The target was a ubiquitin-like domain-containing protein.

Target sequence: MSPGRLRLRGGTLIKIRTLTGREIELDIDPSISFKHVKELIEEKEGIPPAQQRLLFSGKQMTDDKTVSDYKIEGGCTLHLILALRGGEFSAPDMEMSKRVNTPYGFDSFLNEGSSA

Starting minibinder sequence: SPEEDEEDRELARWLKMMVRILKRNADKSPLIRRLYEYYKEVARIRRKYIKEKKRRQALASGHHHQ

Computed backbone of the complex, before any changes:
């Protein structure tokens, strides 16, 4: 955030669009890593960082890189998607139908019945 | 890098599969339909990214390949 500009003082505002269509606003130091960004998202959404994938304009963000490494500026929107345990998504079955209605924790059930 | 290219392909496969599964089940629940629309939009944004990435590669390496 530029000094004297309105946004947020001393930080960069980024927006995270979630699975439900909500946007989470994070006021952050652009030198923090995406590992830390995912921890901030966990505080707000309850999703463990290991289950988060963040995309900026379609590019996947790497945990050890920072917001400034990708030249992400204030007001930018990132998309949050869920990574299933093991990196796989189950074929649809009864478990998936039931768990899709819960915004938090549903991917643990998606992973249970479908590996391999 | 080769690792990044592999991760890009895996993510593309994930999004394609997820969109397909959600599309087939979208009529079973309003929430599934919302997830379908969300992942469809993410997939659209990613296709634009890949297309632009390939454009930049072609321009930057017109005399040179990877």
């Amino acid at each position: 955030m530029s000094p004297g500009r309105l946004r947020l003082r001393g930080g960069t505002l980024i927006k995270i669009r979630t699975l439900t269509g909500r946007e989470i606003e994070l006021d952050i130091d652009p030198s923090i890593s995406f590992k830390h960004v995912k921890e901030l998202i966990e505080e707000k959404e309850g999703i463990p960082p290991a289950q988060q994938r963040l995309l900026f304009s379609g590019k996947q963000m790497t945990d050890d890189k920072t917001v400034s490494d990708y030249k992400i500026e204030g007001g930018c929107t990132l998309h949050l998607i869920l990574a299933l345990r093991g990196g796989e998504f189950s074929a649809p079955d009864m478990e998936m139908s039931k768990r899709v209605n819960t915004p938090y924790g549903f991917d643990s059930f998606l992973n249970e019945g479908s590996s391999a | 890098s080769p690792e990044e290219d592999e991760e890009d392909r895996e993510l593309a496969r994930w999004l394609k599969m997820m969109v397909r599964i959600l599309k087939r089940n979208a009529d079973k629940s309003p929430l599934i339909r919302r997830l379908y629309e969300y992942y469809k939009e993410v997939a659209r944004i990613r296709r634009k990214y890949i297309k632009e990435k390939k454009r930049r590669q072609a321009l930057a390496s017109g005399h040179h390949h990877q």

All structures and all changes in binding described here were predicted by computation, and none was checked by experiment.

## Histidine at 38

The first variant changed Y to H at position 38, in the binder's second helix. Y38 had hydrogen-bonded to the target backbone at R17 and L80 and rested against T18, L19 and H79.

Predicted binding improved, and this variant became the incumbent, the design on which further substitutions were made. H38 lay against target R17 and L19 and bonded to the backbone of T18 and L80. The binder also shifted, bringing its M18, L22 and L35 onto target F106. The smaller ring may have suited these backbone groups while allowing extra hydrophobic contact nearby.

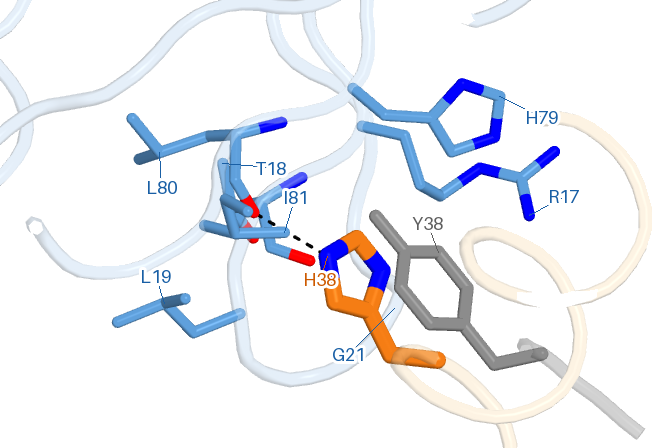
Y to H at position 38, with the old side chain gray, the new one orange, and target residues including R17, T18, L19 and L80 blue. Throughout, dashed lines are the polar contacts of just the one model drawn; only those that persist from model to model count as bonds in the text.

## Asparagine at 41

The substitution E to N at position 41 altered a second-helix residue that only grazed target R17 and H79. The variant was a far poorer predicted binder and could not be placed reliably on the target. Such light contacts did not explain the loss, although removing a negative charge near R17, or asparagine's weak helix preference, may have contributed.

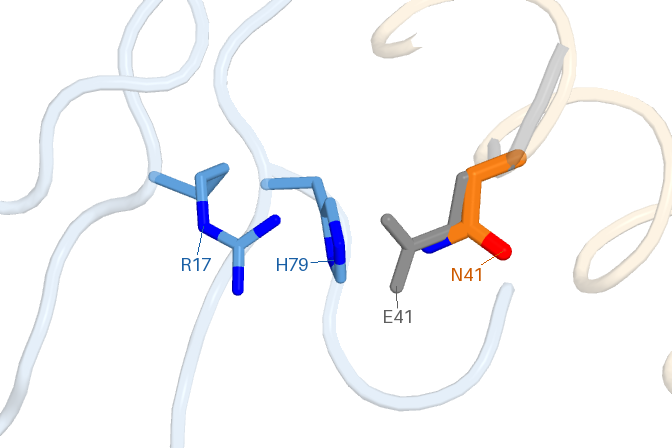
E to N at position 41, overlaid on the incumbent's pose beside target R17 and H79.

## Serine at 11, asparagine at 39

This variant combined L to S at position 11 with Y to N at position 39. In the first helix, L11 had brushed target L55, Q60 and I81. In the second, Y39 had pressed against target L19 and I81 and hydrogen-bonded to the L82 backbone.

Predicted binding was greatly reduced, and no dependable complex emerged. Small polar side chains probably covered the hydrophobic surface around target I81 poorly, but their separate effects were unknown.

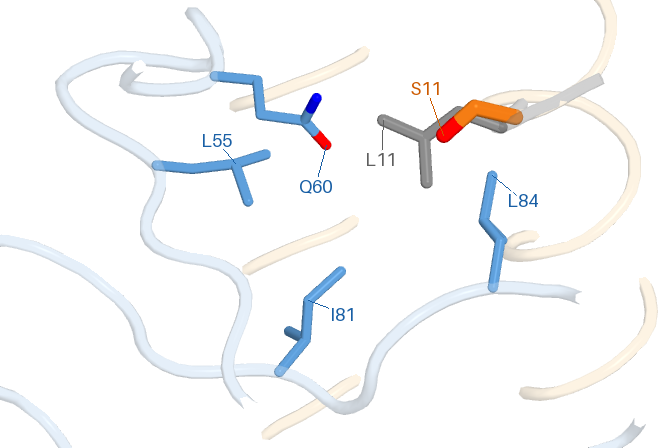
L to S at position 11, overlaid on the incumbent's pose near target L55, Q60 and I81.

## Tryptophan at 39

A lone substitution, Y to W at position 39, replaced the same tyrosine that met target L19, I81 and the L82 backbone. The result was far inferior by the score, with no trustworthy binding arrangement. An aromatic ring was apparently insufficient: the site may have needed tyrosine's particular size and hydroxyl placement.

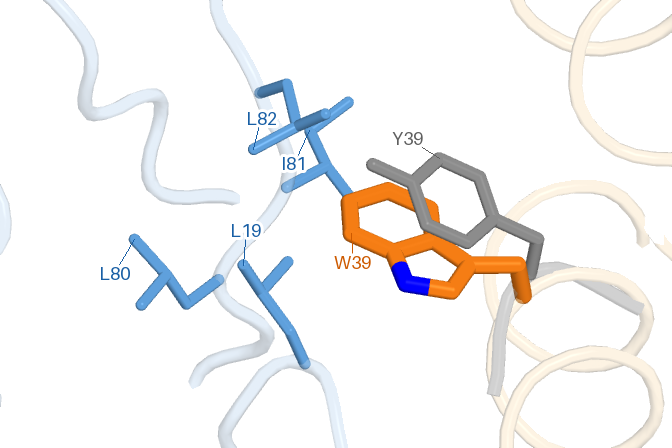
Y to W at position 39, overlaid on the incumbent's pose among target L19, I81 and L82.

## Methionine at 31

The change from L to M at position 31 involved a second-helix residue in marginal contact with target T20. Predicted binding was essentially unchanged, and the incumbent stayed. M31 reached target F109, while binder L22 lost its contact with target F106, so one hydrophobic contact may simply have offset another.

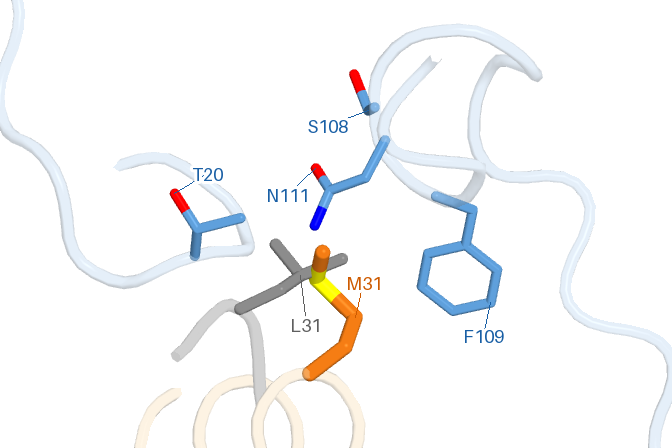
L to M at position 31, with target T20 and F109.

## Tyrosine at 14

Next came W to Y at position 14, in the first helix, where tryptophan had leaned on target L82 and L84. This was a far better predicted binder and became the incumbent, carrying both Y14 and H38.

Y14 kept both contacts and added a hydrogen bond to the target's L82 backbone. Pairing a backbone group while still covering the leucines probably accounted for the gain, which came even though binder M18 and L22 parted from target F106.

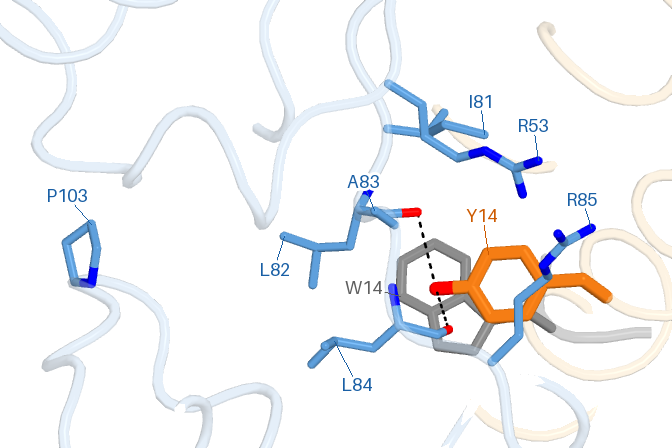
W to Y at position 14, with target I81, L82 and L84.

## Phenylalanine at 34, glutamine at 45

Two second-helix substitutions came together, R to F at position 34 and I to Q at position 45. R34 had touched target T20, and I45 had touched target S57, both in loops. Predicted binding was sharply reduced, and the binder's placement became uncertain. A rigid ring may have fitted badly beside T20, or glutamine may have packed less well than isoleucine; the pair could not distinguish these possibilities.

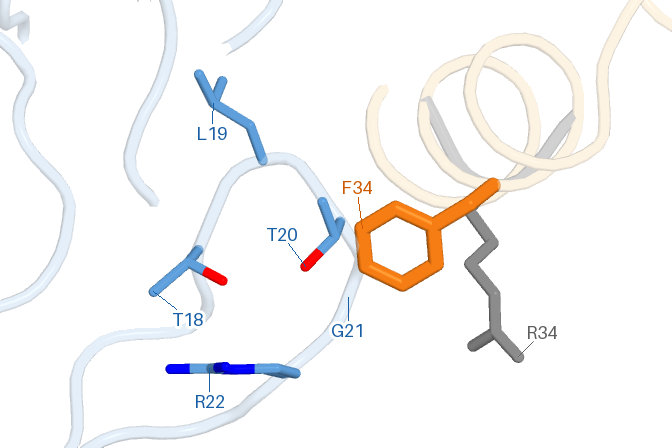
R to F at position 34, overlaid on the incumbent's pose near target L19, T20 and G21.

## Arginine at 35

The substitution L to R at position 35 put a charge where the second helix had met target L19 and F106. The variant was about level by the score and was not carried forward.

In a shifted pose, R35 lay against target F109, bonded to its backbone and formed a salt bridge with E112. Binder L31 and I32 gained contacts with target E112 and L110, respectively. These interactions seemingly compensated for the lost leucine contacts without exceeding them.

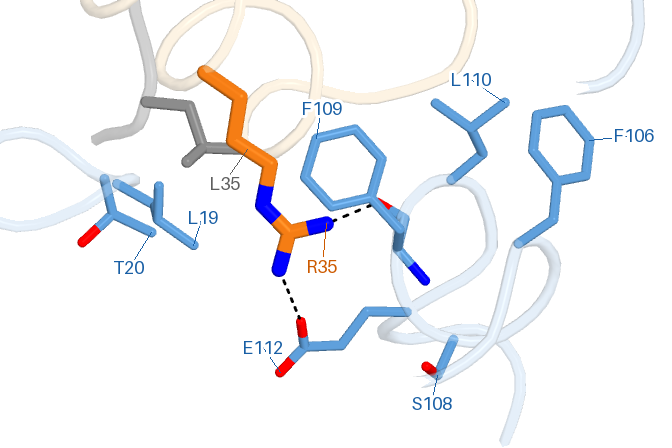
L to R at position 35, with target L19, F106, F109 and E112.

## Arginine at 22

In the first helix, L to R at position 22 replaced a leucine resting on target F109. A much poorer predicted binder resulted. R22 hydrogen-bonded to the backbone of target Y104, but the binder moved and its L35 left target F106. One polar bond was probably a poor exchange for hydrophobic contact with the two phenylalanines.

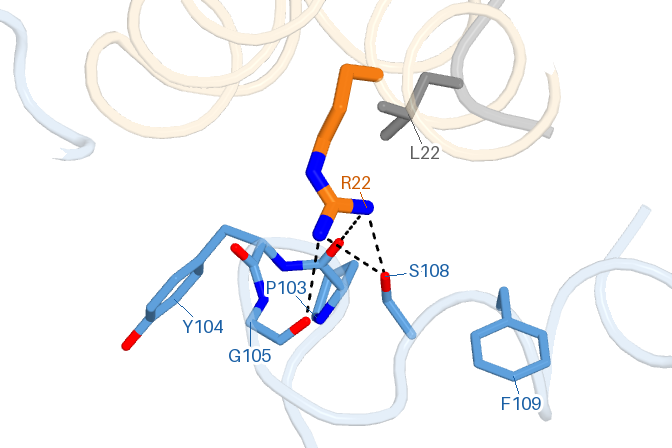
L to R at position 22, with target Y104 and F109.

## Arginine at 49

Farther along the second helix, Y to R at position 49 removed a ring that had lain across target G58 and K59. Predicted binding was heavily reduced, and no convincing pose was found. Flexible arginine may have covered this loop less well than a flat ring, and its charge could have been unfavorable beside K59.

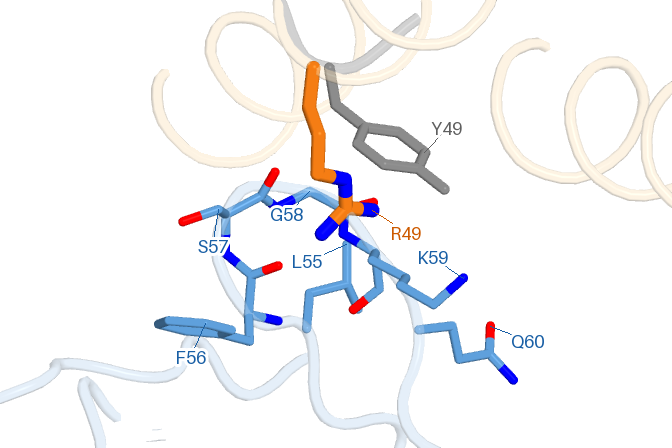
Y to R at position 49, overlaid on the incumbent's pose beside target S57, G58 and K59.

## Phenylalanine at 22, serine at 49

This variant paired L to F at position 22 with Y to S at position 49. L22 had contacted target F109, while Y49 had covered target G58 and K59. The pair was inferior by the score. F22 scarcely reached F109, and S49 instead touched target S57 and bonded to its backbone. Diminished packing at either site could have outweighed the new bond.

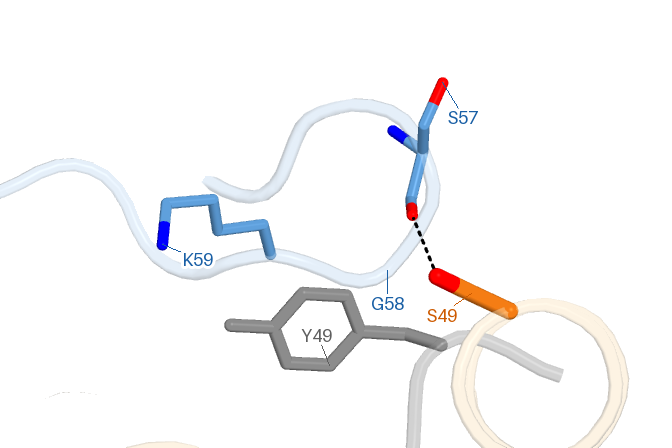
Y to S at position 49, with target S57, G58 and K59.

## Tryptophan at 49

The substitution Y to W at position 49 enlarged the ring over target G58 and K59. Predicted binding was reduced. W49 nevertheless kept both contacts and added target S57, while binder Y14, M17 and M18 all reached target F89. The contacts did not explain the decline, but tyrosine had fared better than every alternative tried here.

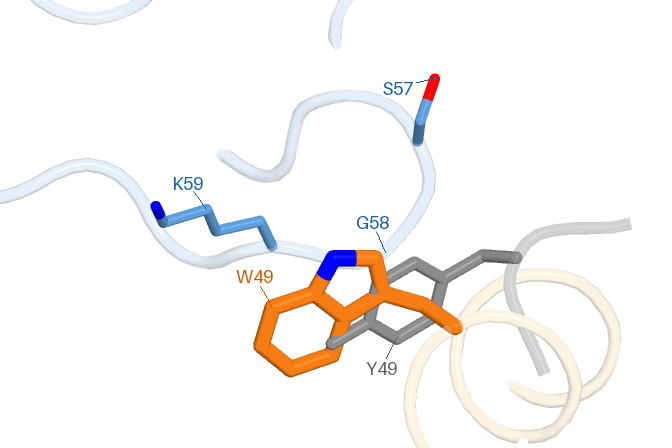
Y to W at position 49, with target S57, G58 and K59.

## Glutamate at 45

With I to E at position 45, an acid replaced the isoleucine that sat against target S57. The variant was a poorer predicted binder. The pose changed, leaving E45 only skimming target S57, G58 and H79. Together with the earlier variant containing Q45, this suggested a preference for nonpolar packing here, even against a polar loop residue.

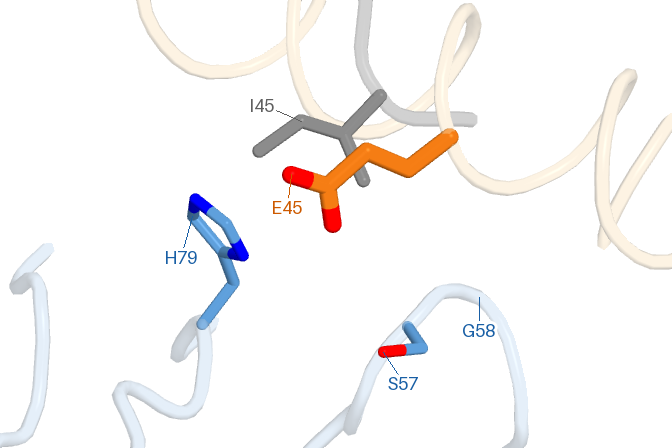
I to E at position 45, with target S57, G58 and H79.

## Proline at 11, methionine at 21

The first helix received L to P at position 11 and I to M at position 21, where the old residues had met target L55 and F109, respectively. By the score, the variant was far inferior, and its position on the target was unresolved. Proline's tendency to break helices was a plausible cause, although a contribution from M21 could not be excluded.

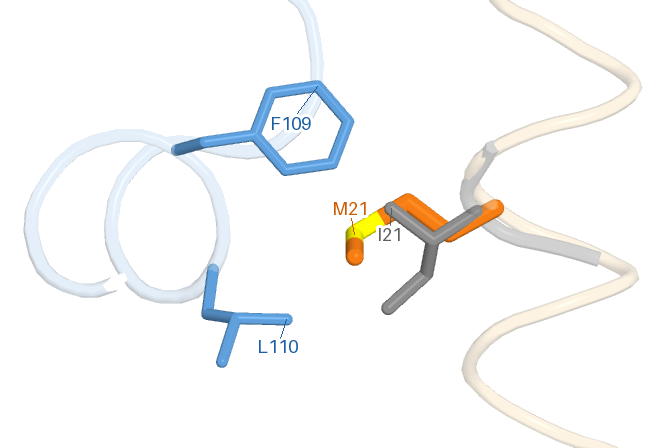
I to M at position 21, overlaid on the incumbent's pose beside target F109 and L110.

## Methionine at 35, valine at 46

The second helix received L to M at position 35 and R to V at position 46. L35 had touched target L19 and F106, while R46 had lain against target G58 and bonded to its backbone.

The variant was superior by the score and became the incumbent with both substitutions. M35 retained the F106 contact, V46 met G58 without the hydrogen bond, and binder H38 gained packing against target T18. Flexible methionine or compact valine may have let the helix settle more snugly, but neither was tested alone.

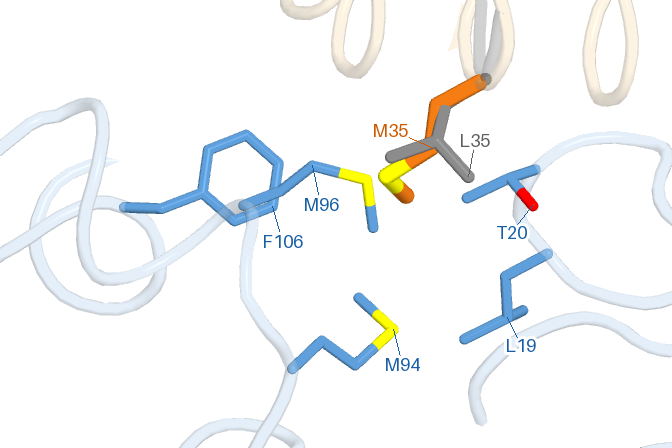
L to M at position 35, with the previous binder overlaid on the new pose near target L19 and F106.

## Glutamate at 11, alanine at 29

Here L to E at position 11 accompanied S to A at position 29. L11 had rested on target L55, whereas S29, in a binder loop, had no consistent target partner. Predicted binding was reduced. E11 made only glancing contact with target L55, G58, Q60 and I81, A29 remained unengaged, and binder E10 lost a salt bridge to target R53. Putting a charge at a hydrophobic contact was the likelier cause, though an effect on the loop remained possible.

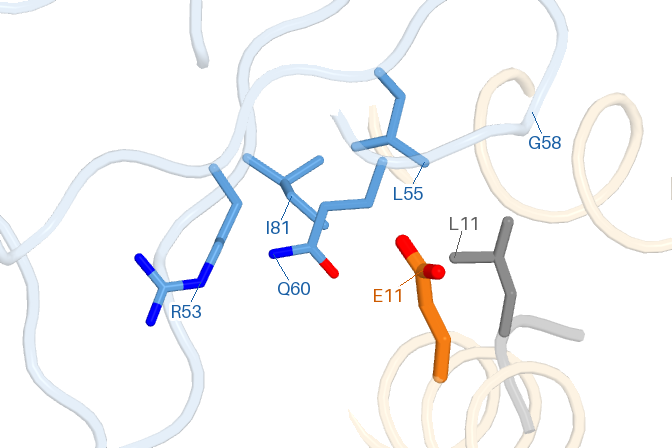
L to E at position 11, with target R53, L55, Q60 and I81.

## Glutamate at 14, isoleucine at 34

This variant joined Y to E at position 14 with R to I at position 34. Y14 had contacted target I81 and L84 and bonded to the L82 backbone, and R34 had touched target T20.

It was a poorer predicted binder than the incumbent. E14 formed a salt bridge with target R53 as binder E10 lost its own, while I34 still met T20. Binder E4 also paired with target K59, and binder M35 reached target L19. These gains may not have repaid the loss of tyrosine's ring and hydroxyl, although the part played by I34 was not isolated.

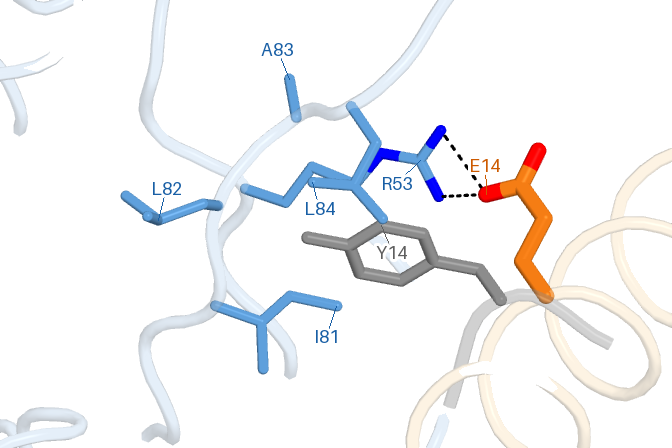
Y to E at position 14, with target R53, I81, L82 and L84.

## What the predictions favored

The best design overall carried Y14, M35, H38 and V46. It was a far better predicted binder than the start, and its interface was modelled with confidence.

Final sequence: SPEEDEEDRELARYLKMMVRILKRNADKSPLIRRMYEHYKEVARIVRKYIKEKKRRQALASGHHHQ

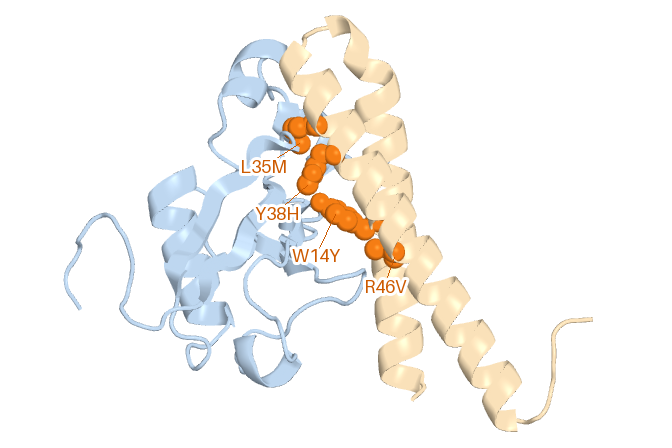
The final complex, with the target pale blue, the binder pale orange and the side chains that differ from the start as orange spheres.

The predictions favored binder rings that combined packing with hydrogen bonds to the backbone of the target's strands: H38 to T18 and L80, and both Y14 and Y39 to L82. Fit seemed to matter more than bulk, since histidine surpassed tyrosine at 38, and tyrosine surpassed tryptophan at 14, 39 and 49.

Around this center, the favored contacts were largely nonpolar. Binder L11 met target L55, and binder L15 and V42 met target I81. Binder I45, V46 and Y49 followed the target loop from S57 to K59, while binder I21, L22 and M35 covered the target's helical patch of F106, F109 and L110. Among charged residues, the best design kept E10 paired with target R53, R34 against target T20, and E41, whose replacement was costly despite its faint contacts.

The predictions argued against charge at binder positions 22, 45 and 49 and, from paired substitutions only, against polar residues or proline at 11. Positions 31 and 35 were more tolerant. New hydrogen bonds or salt bridges generally brought no predicted benefit when they displaced existing hydrophobic packing.